Student: What part of the target, a bacterial L,D-TPase catalytic domain-containing protein, does this minibinder cover?

Tutor: A hydrophobic patch on a short helix and its flanking loops, plus a neighbouring loop rich in proline and arginine. All structures here are computed, as is every verdict on whether an edit helps or hurts binding.

Student: The target is: MYKVLLIGFLVCQLAMADEQFLADSVLVDKSERKLYLLREGIKYREYSIALGPRPRGHKLHAGDERTPEGRYILDFKTEKSDFYKAIHISYPNEQDIKRASDIGAAPGGSIMIHGMPNNTTLPPELVQMFNWTDGCIAVTDQDMDEIWSAIKPGTPIDIRP

The starting binder, our first template, is: DLKKKLKKLIKELEDLLDEFEEEFGDDPDIVNPSFSPDSIKFTKNFLKKVRKKLDNGEADEEYMEQYIEPVKQKIEKAKRAIAEQAAHRRRRQ

Structure prediction before any mutation:
Amino acid sequence: MYKVLLIGFLVCQLAMADEQFLADSVLVDKSERKLYLLREGIKYREYSIALGPRPRGHKLHAGDERTPEGRYILDFKTEKSDFYKAIHISYPNEQDIKRASDIGAAPGGSIMIHGMPNNTTLPPELVQMFNWTDGCIAVTDQDMDEIWSAIKPGTPIDIRP
Amino acid sequence: DLKKKLKKLIKELEDLLDEFEEEFGDDPDIVNPSFSPDSIKFTKNFLKKVRKKLDNGEADEEYMEQYIEPVKQKIEKAKRAIAEQAAHRRRRQ
């Protein structure tokens, strides 16, 4: 009986330790192809990422295969994904909508941080080698689990060139 | 010119991936995980998407330029992976 209680206590302690690694903000550096978790301005985790096929420049409209630049909110998380797990980035904002409207286009949406395609295991090299998303930010499934545990909905993200 | 260059590089990489699959496709012990069956399938599917954009005239110079160096790097890694896998198979025999 007490051995079962000790195992349960240890599992609980590990879960609480994971909560102690919560990020208060996220930084994406598109030119480095890196995502950083921050706490009080200090980068404490770093992950390799893949972007859309047009990695330079801010997203201007639906279908342009660019990853957004600027400040957004990681506003919800979902496990209903073709790419393992996903965290939604609050693109488009008001400025994005206006900019797309000025050129007669839809701004796009559904820009996520997500894992790899379901039912595959792909090494980190492939995540970093090619920008293969449609404009989303892709990480490995292992990295996605860490990011998932560290992010509460409402966490700010800054996506820089 | 840039379109022709990228198409040649993609073809070369596809040929190396095909060579790896022909020689080692049934090997249960792939040394480099970037050349596992799933990884080769992912890479080939991606190259097919790029080729389609090139053929349809949907790729501008910015799009093409950003793939030149990564495809060149993957070609070199494929050559090394073939040599490494052959040496590994020899040691198991």

What happens when the binder gets Ser34Pro, Glu62Arg and Gln73Tyr?

Tutor: It is far less likely to bind, by the model, and has no reliable pose. In the template, loop residue Ser34 hydrogen-bonds to the target's Glu125, and Glu62 on helix 3 pairs with the target's Arg66. Proline lacks the hydroxyl and arginine could be repelled, but either cause is an inference.

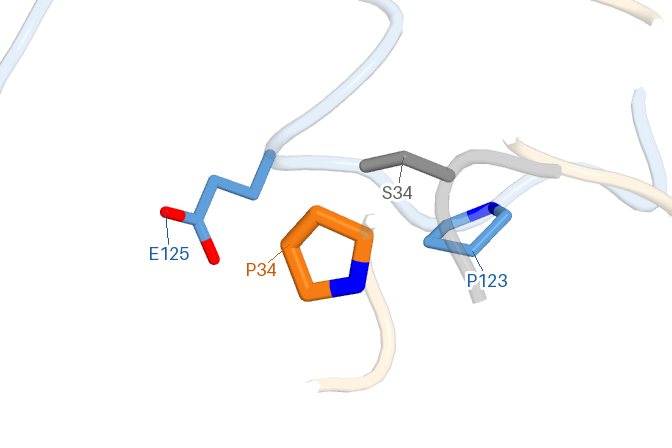
Ser34Pro near the target's Pro123 and Glu125, with the old side chain gray, the new orange and the target blue. Each close-up shows one of several predicted models, with close polar atoms joined by dashes; the text goes by what most predictions agree on, which may be fewer bonds.

Student: Round two tries Glu62Gln, Gln73Glu and Lys74Ala, all on helix 3.

Tutor: The model finds binding far more likely, and this becomes the template. Gln62 trades the salt bridge for packing against the target's Arg54, Pro55 and Arg56, plus a hydrogen bond to Arg56's backbone. Ala74 gives up lysine's contacts with the target's Glu125 and Phe130, and both it and Glu73 rest against Met129. A closer fit may outweigh the lost charge pairs, though the three edits share the credit.

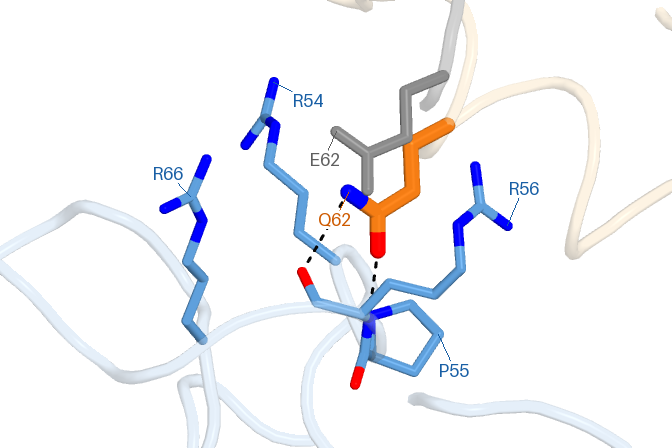
Glu62Gln with the target's Arg54, Pro55, Arg56 and Arg66.

Student: What about Phe35Gln, Gln62His and Tyr67Glu?

Tutor: Binding becomes much less likely in the model. Loop residue 35 lets go of the target's Leu126, and His62 keeps only packing on Arg56. Tyr67, on helix 3, lay against the target's Pro53 and Phe130 and hydrogen-bonded to Asn131's backbone. Glutamate holds none of these, plausibly because a charge suits that nonpolar surface poorly.

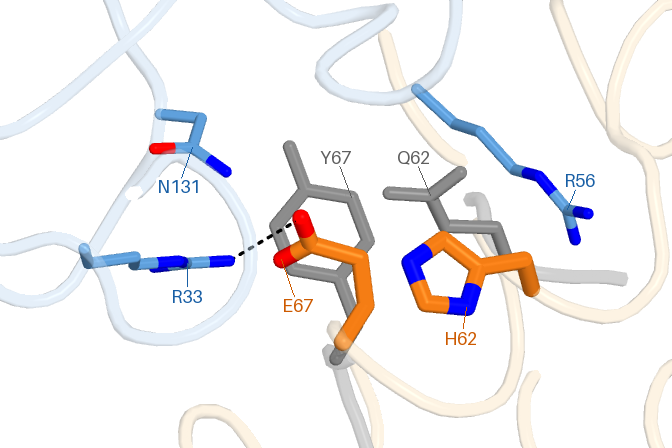
Gln62His and Tyr67Glu, old binder overlaid on the new pose, with the target's Arg33, Arg56 and Asn131.

Student: Next come Gln62Leu, Glu65Gln and Val71Asp.

Tutor: These make binding far less likely, by the model, leaving no trustworthy pose. Leucine cannot make Gln62's side-chain hydrogen bond, and neutralising the binder's Glu65 removes a salt bridge to the target's Arg56. Asp71 may also bring charge too near the target's Phe130.

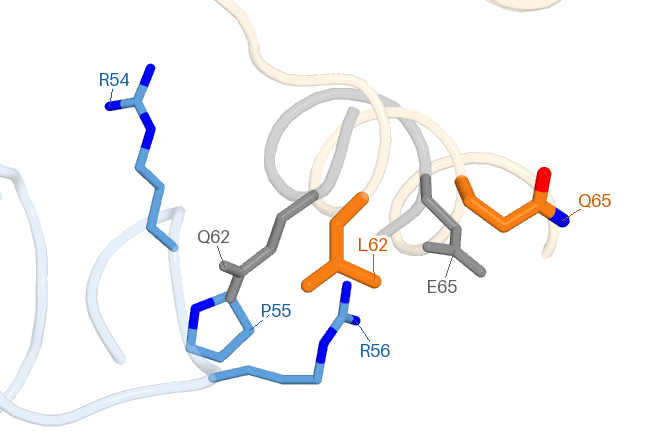
Gln62Leu and Glu65Gln overlaid on the template's pose, with the target's Arg54, Pro55 and Arg56.

Student: And Phe46Asp, Ala59Tyr and Tyr67Gln?

Tutor: The predicted chance of binding falls sharply, and the placement is uncertain. Phe46, on helix 2, sat against the target's Phe130 and Trp132, while loop residue Ala59 only grazed Arg54. Polar replacements for the rings at 46 and 67 probably cost hydrophobic cover.

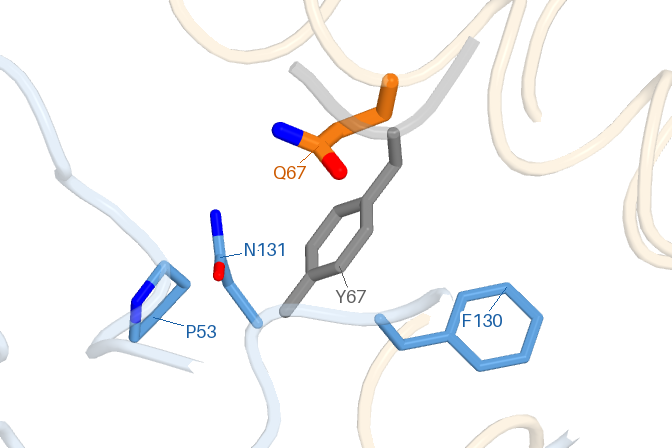
Tyr67Gln overlaid on the template's pose, with the target's Pro53, Phe130 and Asn131.

Student: How do Glu58Tyr, Gln66Ile and Tyr67Ser fare?

Tutor: The model rates this variant much less likely to bind and cannot place it confidently. The binder's Gln66 hydrogen-bonded to the target's Asn131 and Pro53's backbone, which isoleucine's side chain cannot do, and serine removes the ring at 67. Loop residue Glu58 bonded to the target's Arg54 through its backbone, so that edit is harder to interpret.

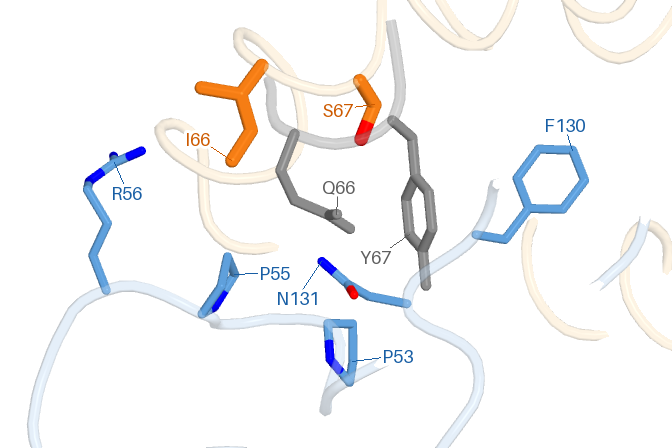
Tyr67Ser and Gln66Ile overlaid on the template's pose, with the target's Pro53, Pro55, Arg56, Phe130 and Asn131.

Student: Round seven has Ser39Pro, Phe42Gly and Glu73Asp.

Tutor: Binding is far less likely, by the model, with no dependable pose. Glycine deletes a ring that touched the target's Pro117, Val127 and Trp132. Both it and proline, replacing a serine against the target's Pro123, could unsettle helix 2. The shorter Asp73 may not reach the target's Met129.

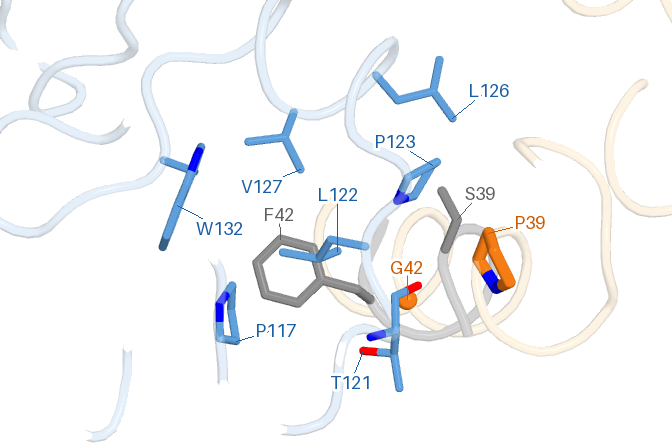
Phe42Gly and Ser39Pro with the target's Pro117, Thr121, Leu122, Pro123, Leu126, Val127 and Trp132.

Student: What of Ser34Val, Phe46Leu and Tyr67Phe?

Tutor: By the model, this design is more likely to bind, so it is the new template. Val34 packs against the target's Glu125, which serine now only brushed, and Leu46 still covers Phe130 and Trp132. Phe67 stays on the target's Pro53 and Phe130 without the hydrogen bond, suggesting the ring matters more than the hydroxyl. Elsewhere, the binder's Asp38 gains contacts with the target's Thr120 and Thr121.

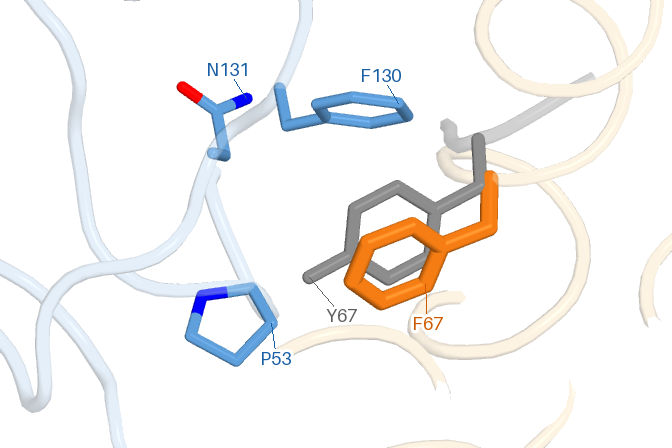
Tyr67Phe with the target's Pro53, Phe130 and Asn131.

Student: Then Asp1Ser, Ser36Gln and Ser39Phe?

Tutor: The modelled likelihood of binding rises, and all three edits enter the template. Ser39 only skimmed the target, whereas Phe39 lies against its Leu122, Pro123, Leu126 and Val127. Ser1 and Gln36 make no lasting contact, so filling that hydrophobic patch is the likeliest explanation, though it is not tested alone.

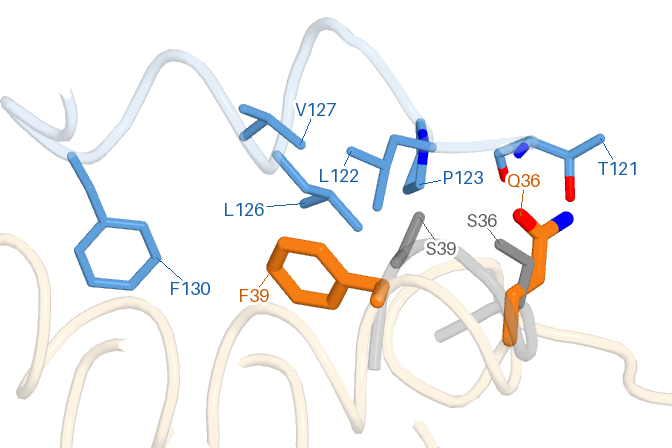
Ser39Phe and Ser36Gln with the target's Thr121, Leu122, Pro123, Leu126, Val127 and Phe130.

Student: Round ten brings Asp38Phe, Ala59Leu and Asp60Glu.

Tutor: The result is much less likely to bind, by the model, and sits differently. Asp38, on helix 2, hydrogen-bonded to the target's Thr121, but Phe38 lands by its Asp82 and Phe83. Loop residue 60 loses its salt bridge to the target's Arg54, and Leu59 hardly meets Met129. Those polar links may have held the orientation.

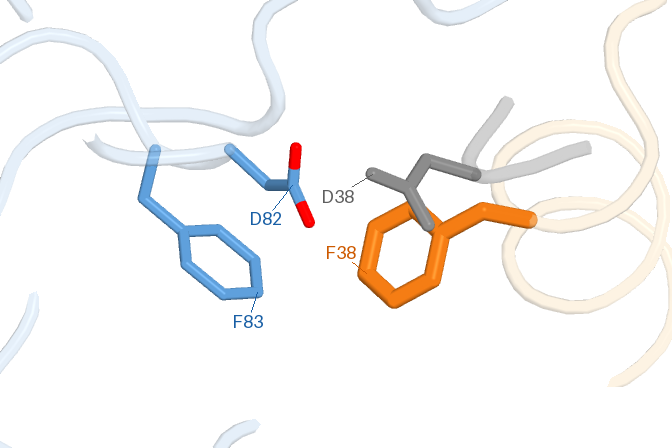
Asp38Phe, old binder overlaid on the new pose, with the target's Asp82 and Phe83.

Student: Suppose the edits are Asp38Ala, Gln62Glu and Pro70Phe.

Tutor: The model makes binding far less likely and settles on no clear pose. Alanine cannot make Asp38's side-chain hydrogen bonds, and phenylalanine may be too bulky where helix 3's Pro70 met the target's Phe130. The effect of restoring Glu62 cannot be separated from these.

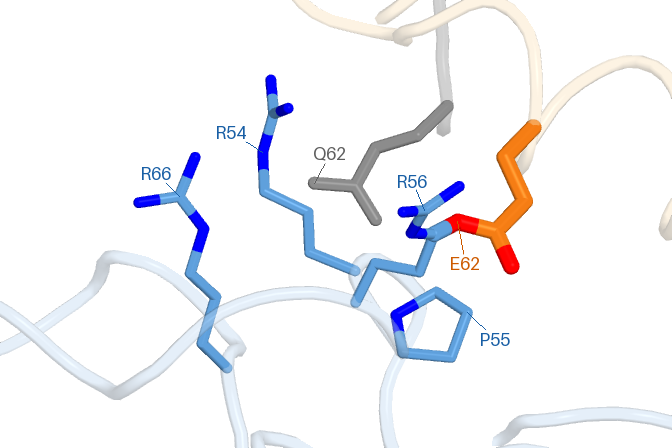
Gln62Glu with the target's Arg54, Pro55, Arg56 and Arg66.

Student: How about Leu46Tyr, Tyr63Met and Glu73Tyr?

Tutor: Predicted binding is much less likely. Yet Tyr46 adds the target's Trp132 and a hydrogen bond to Asn131's backbone, Met63 keeps Pro53 and Arg54, and Tyr73 adds Leu126. The binder's Pro33 and Asp38 lose some packing, but the contacts do not really explain so large a drop.

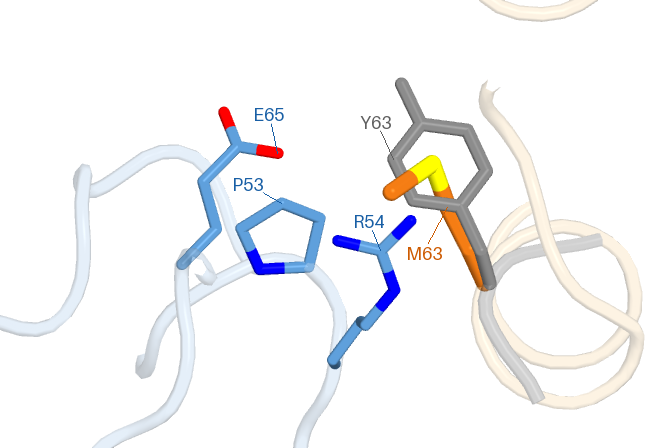
Tyr63Met with the target's Pro53, Arg54 and Glu65.

Student: And Pro33Gln, Asp60Asn and Gln62Met?

Tutor: Here the model sees a far lower chance of binding and no convincing pose. Loop residue Pro33 rested on the target's Pro123 and Leu126, which probably suit glutamine less. Asn60 lacks the charge to pair with the target's Arg54, and Met62 lacks glutamine's hydrogen-bonding amide.

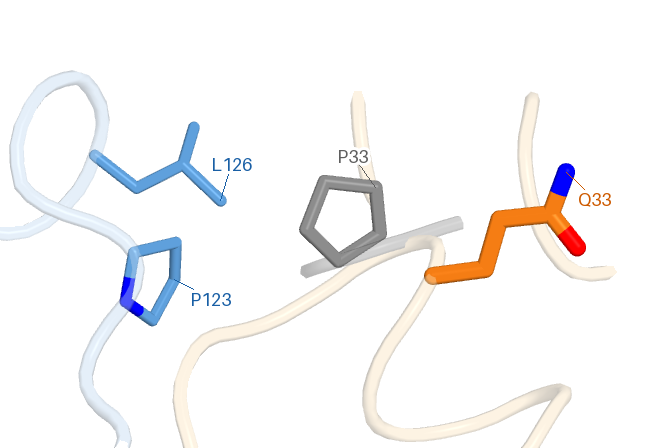
Pro33Gln overlaid on the template's pose, with the target's Pro123 and Leu126.

Student: Round fourteen is Lys5Glu, Gln62Glu and Lys77Leu.

Tutor: This one is far less likely to bind, by the model. Glu62 keeps glutamine's contacts and adds a salt bridge to the target's Arg66, while position 5, on helix 1, stays off the interface. Leu77 keeps the target's Met129 but loses Leu126, and the binder's Asp60 loses packing on Arg54. The cause is unclear, but an extra salt bridge does not guarantee a gain.

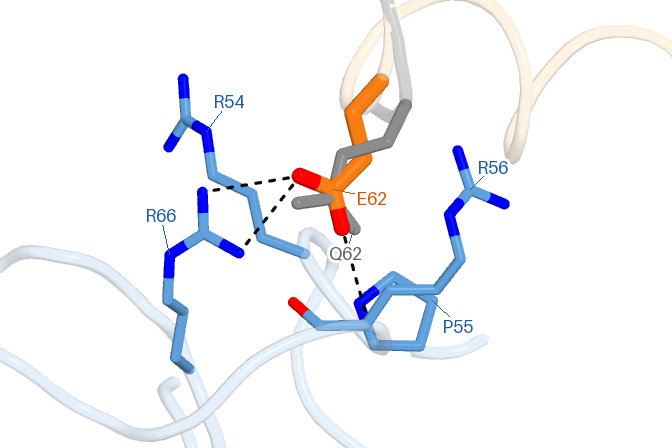
Gln62Glu beside the target's Arg54, Pro55, Arg56 and Arg66.

Student: What do Pro33Leu, Phe42Gly and Ala74Phe do?

Tutor: They leave binding much less likely in the model, with the pose unresolved. Glycine removes the ring against the target's Leu122, Val127 and Trp132. Leu33 may loosen its loop, and Phe74 may crowd the target's Met129 and Phe130, which alanine just grazed.

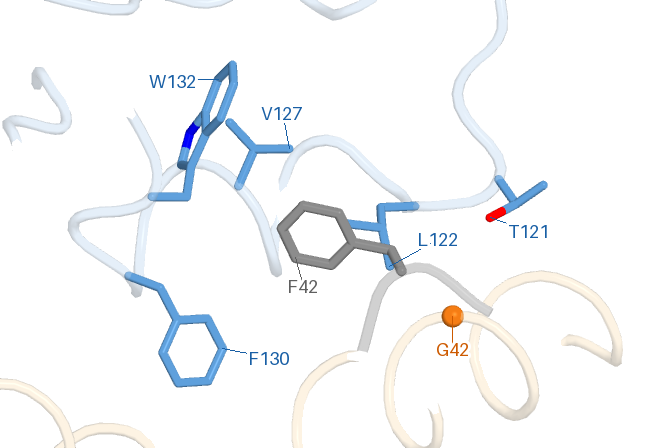
Phe42Gly with the target's Thr121, Leu122, Val127, Phe130 and Trp132.

Student: And Val34Ile, Asp38Lys and Tyr63Ile?

Tutor: The model judges binding far less likely and offers no firm pose. Ile34 is a modest change beside the target's Leu126. More plausibly, Lys38 cannot reproduce aspartate's bonds to the target's Thr121, or Ile63 fits its Pro53 and Arg54 less well than a flat ring.

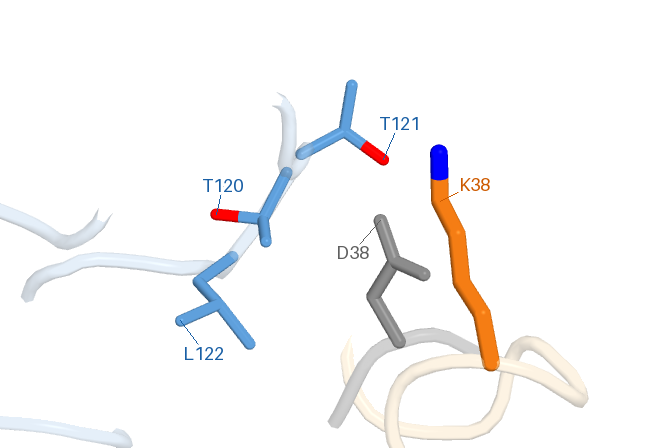
Asp38Lys overlaid on the template's pose, with the target's Thr120, Thr121 and Leu122.

Student: Which design comes out best?

Tutor: The template from round nine, which also carries the edits of rounds two and eight. By the model, it is far more likely to bind than the start, and its interface is confidently predicted.

Its sequence is: SLKKKLKKLIKELEDLLDEFEEEFGDDPDIVNPVFQPDFIKFTKNLLKKVRKKLDNGEADEQYMEQFIEPVKEAIEKAKRAIAEQAAHRRRRQ

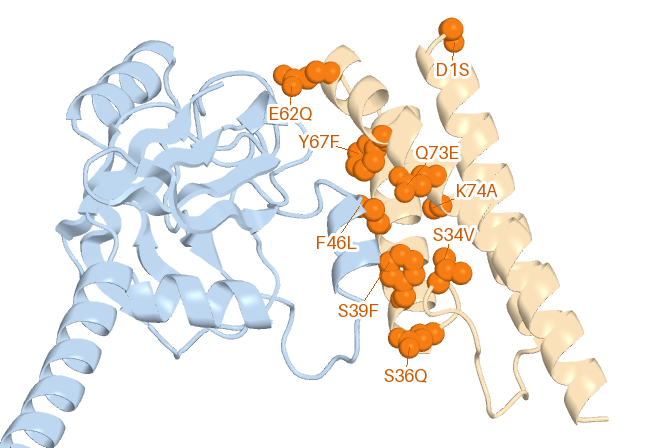
The final complex, target pale blue and binder pale orange, with side chains that differ from the start as orange spheres.

Student: So what does this target want from a binder?

Tutor: The predictions favor hydrophobic cover for the target's stretch from Leu122 to Trp132, supplied by the binder's Pro33, Val34, Phe39, Phe42, Leu46 and Pro70, with a small residue at 74. They favor rings at binder positions 63 and 67, against the target's Pro53.

Around these, they favor well-placed polar groups on the binder: Asp38 for the target's Thr121, Asp60 for Arg54, Gln62 and Glu65 for Arg56, and Gln66 for Asn131.

They disfavor designs that swap those partners away, put glycine at 42, place polar side chains at 46 or 67, or add bulk at 70, 73 or 74. Since edits always come in threes, each single-position preference remains an inference.